# A minibinder for a Bacillaceae 4'-phosphopantetheinyl transferase family protein

Target sequence: MIYGTGIDIVQHSSVEKMLKKGTFQPFIRKWFSEYELHLIKMASSQIKQFSVLFSIKEAFIKASNGIAKLKDTRKITILKYHDSYEIVGFYKEFLNDKTYSIDISQNDLYTISSICIFYREGSSYD

Starting binder: NKDNLSEEEFNKLVEPPDPVDEKEIDKLLEKLYKKVAKTVTKLLEAQGEDPEEQVKEAIKFLKKQAKEAIKEEAEFWAERMRKHYKELIKAEKQ

Here is the predicted structure of the unmutated complex.
């Protein structure tokens, strides 16, 4: 049974414009964990990595049905393993009795991320 | 005493978005829905469930939500970033 879904679209040119302004760096520290900042710094495309991490967080807020809100962006902590992403940290307990997917589609102009959250079989019935 | 920018100072840092290319976004969405179908099928089968109806329903919800996401990105990416900043500053003051 579906708990919730979310999708977000990020235009890379918008991210590029913000990242070119070096004075914007203090603000991204408010949105990303130290681990996530390291991922962005070391990525082959900082714009694409920023866009993936941000769009996943936005998609999760939308899929969470009010459990996560805009103020919780940094608490939505994302772990990257090879080409896969996982939500860890603060919201891991919320997700423990659920199952979920993260899917990403990307080209040179856009990143689109989606999250689908389902009640885990057995957890919905006690 | 951290150096938090005023709302006006933050707004000067965020530029208006370029016009969106909805046809290009639609191509990416179709690729995304195919990925969702595969990933959710594997996920639900691993849980011992029949995925068919839930995959269809999830994609239906994502398609509806994508229409709003395009509108948000086309019109207000800078405004989304401002909302994030305002909420973060508000939470720090609490």
């Amino acid at each position: 049974m579906i708990y919730g879904t979310g999708i977000d679209i990020v235009q890379h040119s918008s991210v590029e414009k913000m990242l070119k302004k070096g004075t914007f760096q203090p603000f991204i520290r408010k949105w990303f964990s130290e681990y996530e900042l390291h991922l962005i710094k070391m990525a082959s495309s900082q714009i694409k990595q920023f866009s993936v991490l941000f769009s996943i967080k936005e998609a999760f807020i939308k899929a969470s049905n009010g459990i996560a809100k805009l103020k919780d962006t940094r608490k939505i902590t994302i772990l990257k393993y090879h080409d896969s992403y996982e939500i860890v940290g603060f919201y891991k307990e919320f997700l423990n009795d659920k199952t979920y997917s993260i899917d990403i589609s990307q080209n040179d102009l856009y990143t689109i991320s989606s999250i689908c959250i389902f009640y885990r079989e057995g957890s919905s019935y006690d | 005493n951290k150096d938090n920018l005023s709302e006006e100072e933050f707004n000067k840092l965020v530029e208006p978005p370029d016009p969106v290319d909805e046809k290009e976004i639609d191509k990416l969405l179709e690729k995304l829905y195919k990925k969702v179908a595969k990933t959710v099928t594997k996920l639900l089968e691993a849980q011992g469930e029949d995925p068919e109806e839930q995959v269809k329903e999830a994609i239906k919800f994502l398609k509806k939500q994508a229409k709003e996401a395009i509108k948000e990105e086309a019109e207000f990416w800078a405004e989304r970033m401002r909302k994030h900043y305002k909420e973060l500053i508000k939470a720090e003051k609490q």

All structures and binding effects here are computed, so however plausible, they remain predictions rather than measurements.

## Helices 1, 2 and 4

Q: What does L13M+I25V+L28R+M81L do to the starting binder, the first parent? In helix 2, L28 lies across target S105, Q106, N107, Y110 and I112, and I25 meets I9 and Y110. L13 (helix 1) touches target F24, and M81 (helix 4) W31 and F54.

A: Predicted binding is about the same, so the parent stays. R28 and V25 cover less surface, while M13 adds target T23 and F27, and L81 trades F54 for M18. R28 keeps its backbone hydrogen bond to target S105, perhaps softening the change.

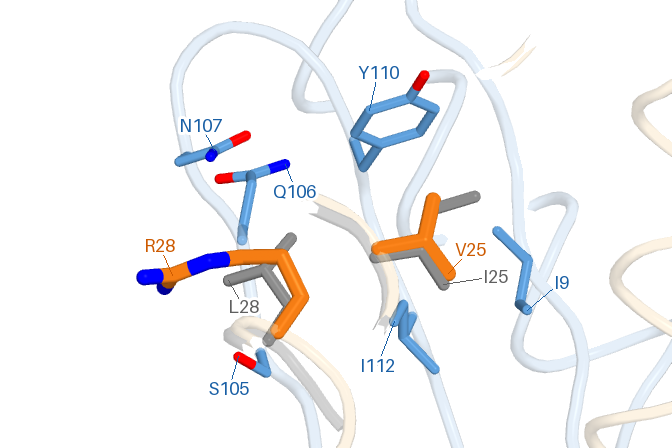
L28R and I25V near target I9, Y110 and I112, with old side chains gray, new ones orange and target residues blue. Each close-up shows one of several predicted models, with close polar atoms joined by dashes; only those that persist from model to model count as bonds in the text.

Q: What about Q47N+E49M+E73Q+H84A? H84 (helix 4) hydrogen-bonds to target E58 and T73, and E73 (helix 3) to the Q11 backbone. Q47 (helix 2) touches target T99, and loop residue E49 sits near the like-charged E121.

A: The predicted effect is neutral. A84 retains only target W31, but N47 hydrogen-bonds to T99 and R120, Q73 bonds to the I9 backbone, and M49 removes the charge repulsion. Gains may offset losses.

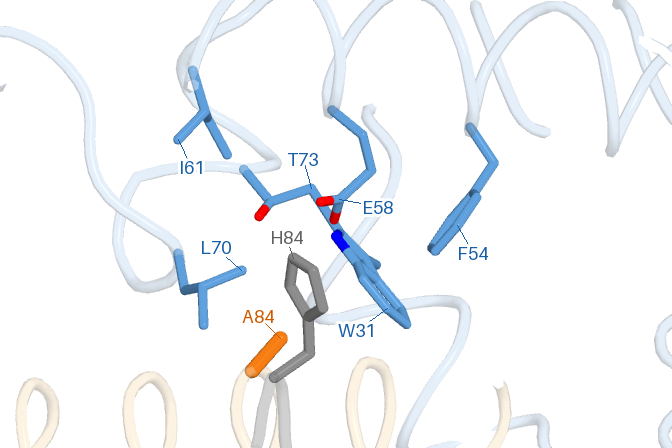
H84A beside target W31, E58 and T73.

Q: How does L13K+Q47N+Q65L+I89L fare? Q65 (helix 3) hydrogen-bonds to target T5, L13 and Q47 touch target F24 and T99, and I89 (helix 4) grazes K30.

A: This mutant is also predicted to leave binding unchanged. K13 still reaches target F24, N47 bonds to T99, and L89 has no steady partner. L65 touches T5 without hydrogen bonds, suggesting these are dispensable.

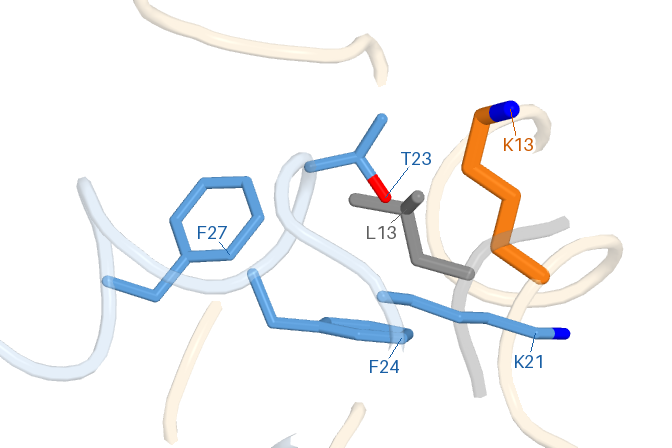
L13K near target K21, T23 and F24.

## The middle helices and the target's strands

Q: What follows from G48F+Q54L+E73A+A74G? In helix 3, Q54 bonds to the target's M1 backbone and touches F118, while E73 spans I9, V10 and Q11. Loop residues G48 and A74 have no steady partners.

A: The mutant is predicted to boost binding and becomes the parent. F48 meets target E121, L54 rests against M1, A73 touches only I9, and G74 stays free. Nonpolar side chains may suit these greasy neighbors, though no change is isolated.

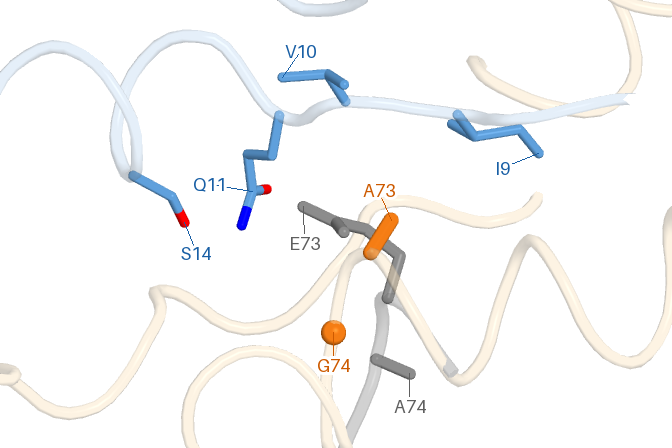
E73A and A74G near target I9, V10 and Q11.

Q: What happens with L13V+L44P+M81K+K83E? L44 (helix 2) contacts target F118, M81 touches M18, W31 and F54, L13 meets F24, and K83 (helix 4) brushes L70.

A: The predicted effect is negative. P44 loses target F118 and probably distorts its helix, while K81 brings charge against F24 and W31. V13 and E83 remain in contact.

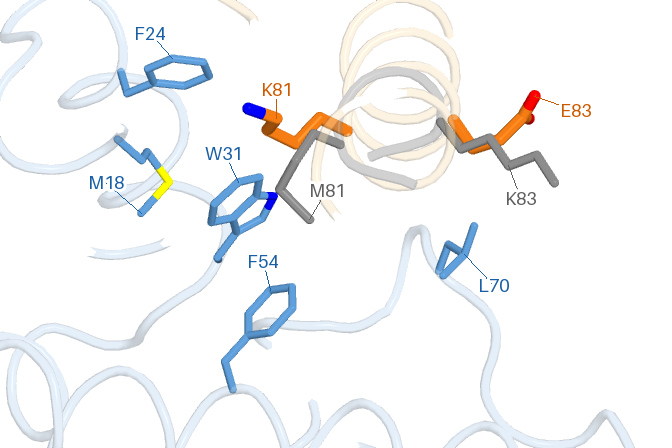
M81K and K83E near target F24, W31 and L70.

Q: And N4T+E24S+L44A+Y85V? L44 and Y85 (helix 4) lean on target F118 and F27, E24 (helix 2) skims N107 and Y110, and loop residue N4 now lacks a partner.

A: These changes are predicted to diminish binding. S24 hydrogen-bonds to target N107, T4 stays free and V85 keeps F27, but A44 falls short of F118. As with proline, losing that hydrophobic contact may be costly.

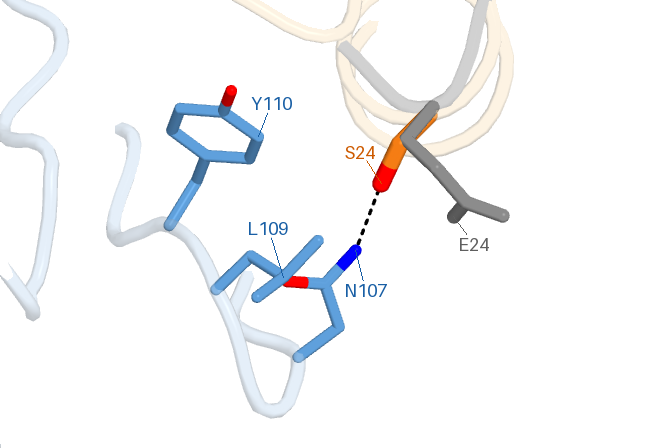
E24S beside target N107 and Y110.

Q: What comes of V40A+L62K+A69K+E92N? In helix 3, L62 covers target T5, G6, S114 and C116, and A69 faces I7 and I9. V40 (helix 2) touches target C116 and F118, and E92 (helix 4) pairs with K30.

A: A negative effect is predicted, although K62 gains hydrogen bonds and K69 a salt bridge to target D8. Burying lysines probably costs more in lost hydration than these bonds repay. A40 also loses target C116, and N92 loses K30.

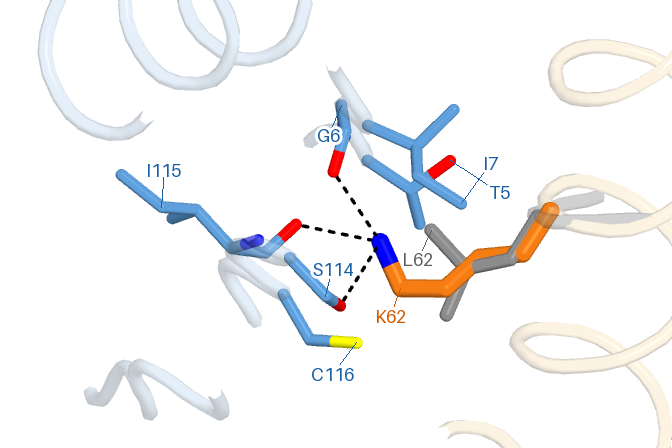
L62K among target G6, S114, I115 and C116.

Q: What about P16E+L29F+L43M+Q65V? In helix 2, L29 touches target I112, and L43 meets T99, Y100 and F118. The backbone of loop residue P16 bonds to target K17, and Q65 bonds to T5.

A: Predicted binding holds level. F29 adds target I7 and I9, M43 adds S101, E16 keeps the backbone bond, and V65 gives up T5. Broader hydrophobic coverage may balance that loss.

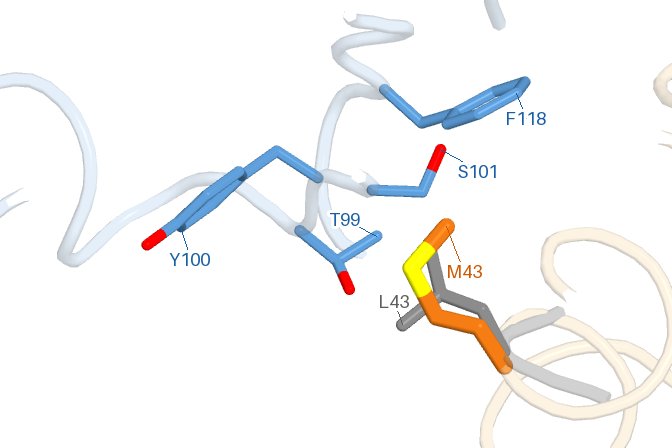
L43M against target T99, Y100, S101 and F118.

## Helix 4 and the N-terminal segment

Q: What does F48G+F61L+H84R+E87I do? In helix 4, H84 hydrogen-bonds to target E58 beside W31, and E87 touches L70 and K71. F61 (helix 3) meets target I2 and T5, and F48 meets E121.

A: The predicted effect is positive, making this mutant the parent, with the glycine restored at 48. R84 forms a salt bridge with target E58 and lies along F27, W31 and L70, plausibly suiting an acid surrounded by nonpolar residues. L61 and I87 keep the old partners, and binder D3 and L5 now reach target R29 and P26. The credit cannot be divided.

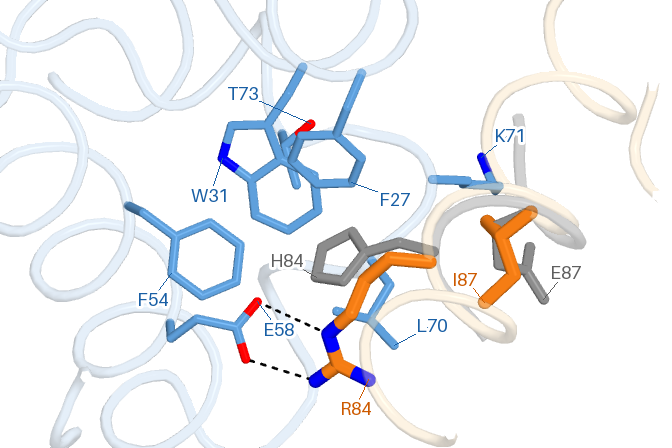
H84R and E87I near target W31, E58, L70 and K71.

Q: How does L13K+V20I+Q47N+K83Y compare? L13 now touches target T23, and Q47 bonds to R120. Loop residue V20 grazes target Q11 and Y110, and K83 grazes L70.

A: No real change in binding is predicted. K13 keeps target T23, I20 stays marginal, N47 bonds to T99 and Y83 settles against L70. Binder D3 loses its salt bridge to target R29, so that pairing seems optional.

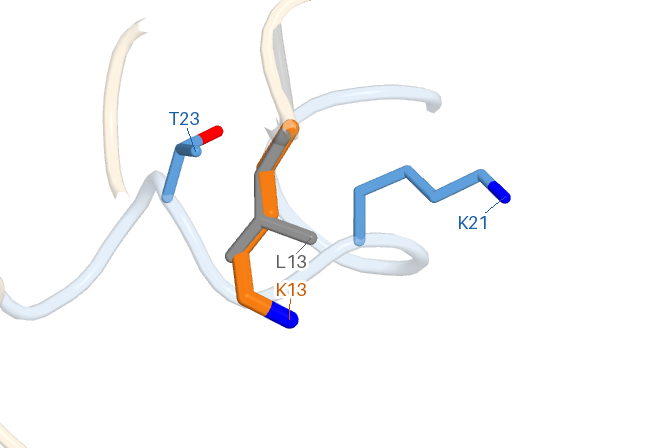
L13K beside target K21 and T23.

Q: And L5M+T39V+I87V+E92D? T39 (helix 2) hydrogen-bonds to target D103, loop residue L5 touches P26, I87 meets L70 and K71, and E92 pairs with K30.

A: The predicted effect is again neutral. Each replacement keeps its partners, although V39 cannot hydrogen-bond. Similar size and character probably suffice here.

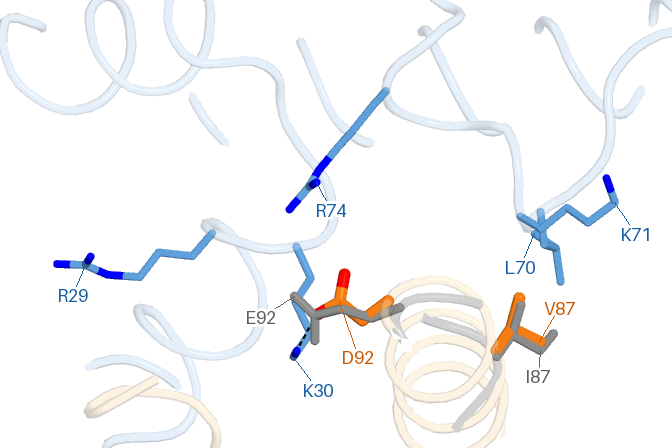
I87V and E92D near target K30, L70 and K71.

Q: What happens with L13E+P17R+L54F+R84I? R84 pairs with target E58, L54 touches M1 and F118, L13 meets T23, and loop residue P17 skims Q11, S14 and K17.

A: The mutant is predicted to diminish binding. I84 keeps the nonpolar contacts but loses the salt bridge, and F54 loses target F118; either could matter. E13 gains hydrogen bonds, while R17 finds no partner.

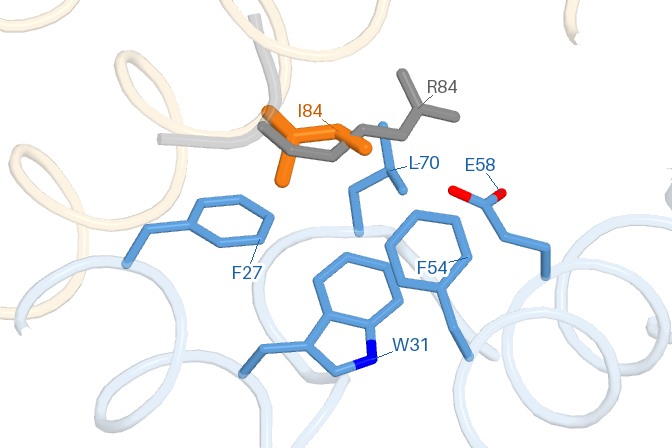
R84I among target F27, W31, E58 and L70.

## The loops and the strand contacts

Q: What is the effect of P16K+D21F+A69V+I89M? The backbones of loop residues P16 and D21 bond to target K17 and Y110. A69 faces target I7 and I9, and I89 touches K30.

A: The predicted effect is strongly negative. The backbone bonds survive, F21 adds target L109, V69 adds D8, and M89 loosens, so contacts explain little. Valine, like lysine earlier, may crowd position 69, and losing D21 may destabilize the start of helix 2.

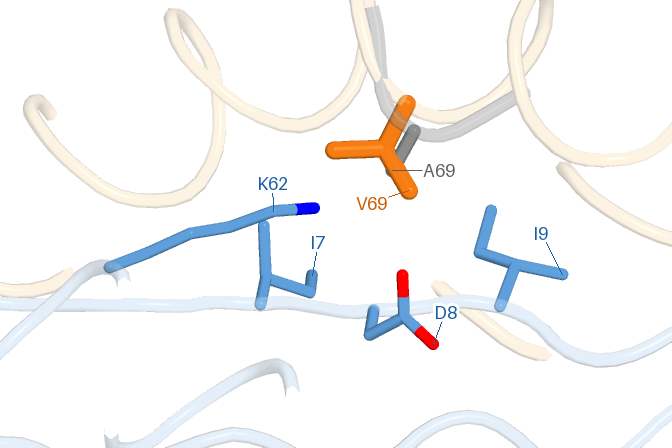
A69V against target I7, D8 and I9.

Q: What about D3N+T39K+E49Y+Y85D? Y85 covers target P26, F27 and K30, T39 bonds to D103, E49 adjoins E121, and loop residue D3 pairs with R29.

A: Together they are predicted to diminish binding, despite new hydrogen bonds from each replacement, including Y49 to the target's Y119 and E121 backbone. K39 leaves target D103, and D85 puts charge beside F27 and W31. With the earlier valine, this suggests position 85 prefers a large ring.

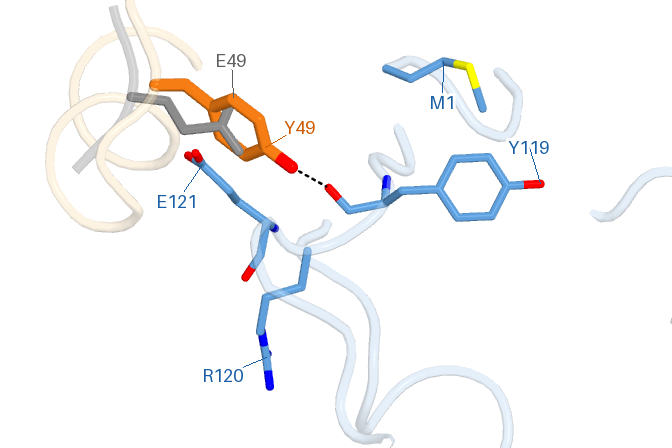
E49Y near target Y119, R120 and E121.

Q: How does A46E+L61F+A73E+K83Q fare? L61 touches target I2 and T5, A73 meets I9, K83 brushes L70, and A46 (helix 2) has no partner.

A: Its predicted effect is negative. E73 regains target V10 and Q11, F61 keeps the same partners, and E46 and Q83 make no steady contact. Contacts do not explain the decline, but it reverses changes from both improved mutants, hinting that smaller residues fit better at 61 or 73.

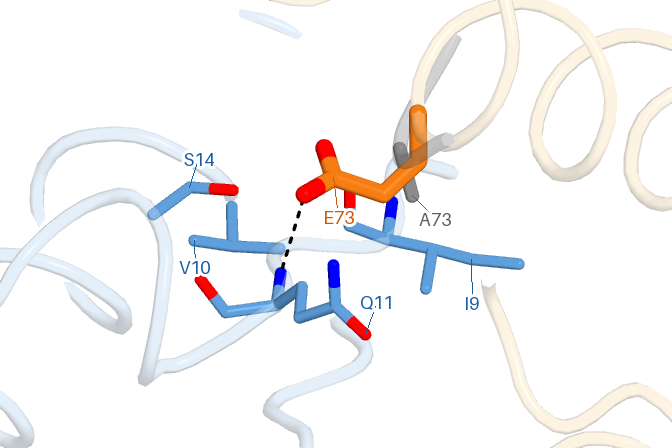
A73E beside target I9, V10 and Q11.

Q: What follows from D3A+L43R+E49R+Q65L? L43 spans target T99, Y100, S101 and F118, E49 adjoins E121, D3 pairs with R29, and Q65 bonds to T5.

A: Binding is predicted to stay about the same. A3 and L65 shed polar bonds, while R43 trades its packing for a bond to the target's Y100 backbone. R49 bonds to the Y119 backbone and removes repulsion with E121, which may compensate.

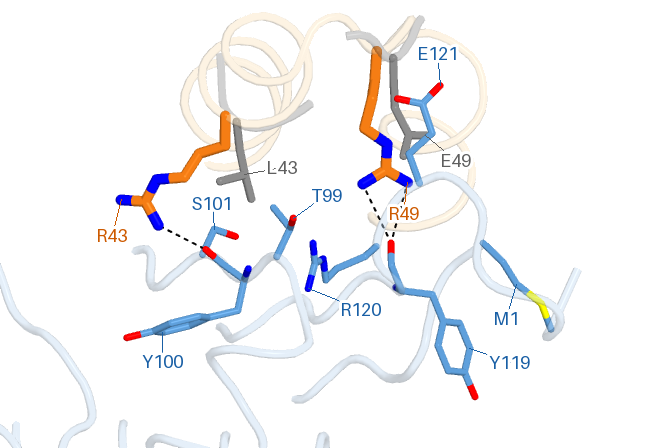
L43R and E49R near target Y100, Y119 and E121.

Q: And V20I+L61K+A73P+K90E? L61 touches target I2 and T5, A73 meets I9, V20 grazes Q11 and Y110, and K90 (helix 4) has no partner.

A: This mutant is predicted to diminish binding sharply, though the changed residues keep much the same contacts. Proline may distort the end of helix 3, and K61 places charge beside target I2. I20 was tolerated earlier, making it a less likely cause.

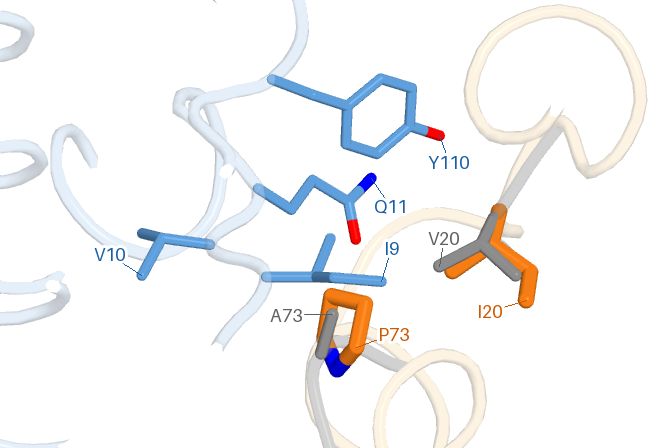
A73P and V20I near target I9, Q11 and Y110.

Q: What does E15F+P19Y+E49R+L54V do? In the loop after helix 1, E15 forms a salt bridge with target K21 and P19 skims Q11. E49 adjoins target E121, and L54 touches M1 and F118.

A: A negative effect is predicted. F15 still touches target K17 and K21 but cannot pair with their charges, and V54 swaps M1 for I2. These seem likelier causes than the marginal Y19 or previously tolerated R49.

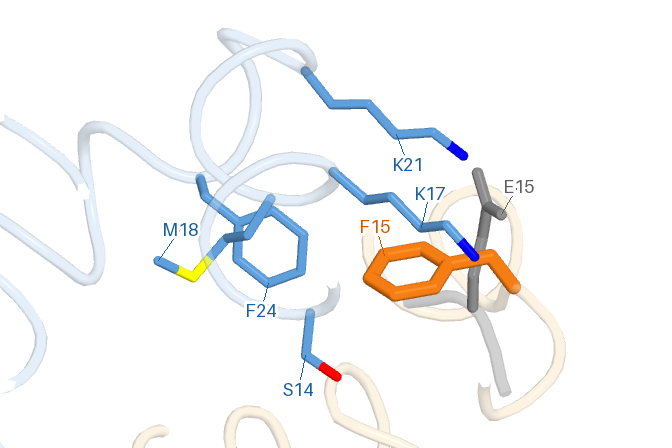
E15F beside target K17 and K21.

Q: What comes of Q65H+R80V+L88S+E92D? In helix 4, R80 forms salt bridges with target D8 and E58, L88 covers F27, K30 and W31, and E92 pairs with K30. Q65 bonds to target T5.

A: The changes are predicted to diminish binding. H65 preserves the hydrogen bonds, but V80, S88 and D92 all lose contact. Since D92 was tolerated before, the losses at 80 and 88 probably weigh more.

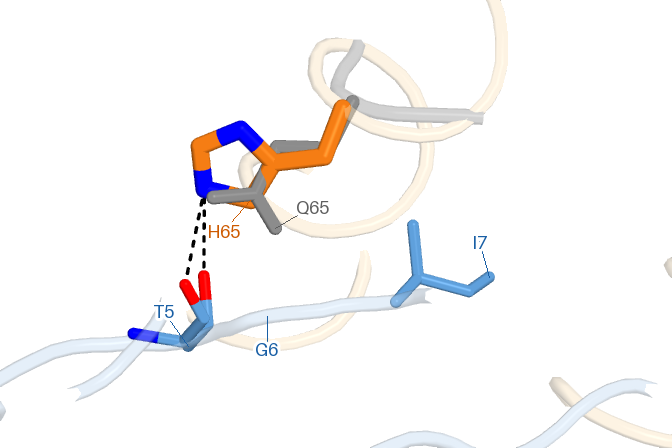
Q65H beside target T5, G6 and I7.

## The whole interface

The best design carries Q54L+F61L+E73A+A74G+H84R+E87I and is predicted to bind far better than the starting binder, with a confidently modelled interface.

Final binder: NKDNLSEEEFNKLVEPPDPVDEKEIDKLLEKLYKKVAKTVTKLLEAQGEDPEELVKEAIKLLKKQAKEAIKEAGEFWAERMRKRYKILIKAEKQ

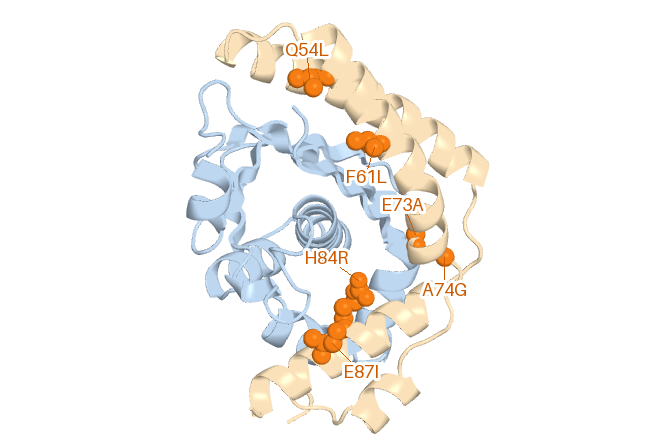
The final complex, with the target pale blue, the binder pale orange and side chains that differ from the start as orange spheres.

Q: What does this target want from a binder?

A: Changes always came in groups, so individual preferences are inferred. Along the target's strands, the predictions favor aliphatic binder residues: L44 and L54 at target F118, L61 at I2, and L62 at C116. Binder L32 and L28 also lie across these strands, though L32 was never varied and position 28 tolerated arginine. Alanine suits binder positions 69 and 73, facing target I9.

On the target's helices, the predictions favor binder M81, Y85 and L88 around target F27 and W31, arginines at 80 and 84 for the target acids D8 and E58, and an acid at 15 for target K21. Binder positions 13, 47, 49 and 65 appear forgiving.

They disfavor proline within helices, charge in hydrophobic contacts at 61, 62, 81 and 85, extra bulk at 69, and trimming the side chains at 44, 80 and 88. Added hydrogen bonds alone do not reliably improve predicted binding.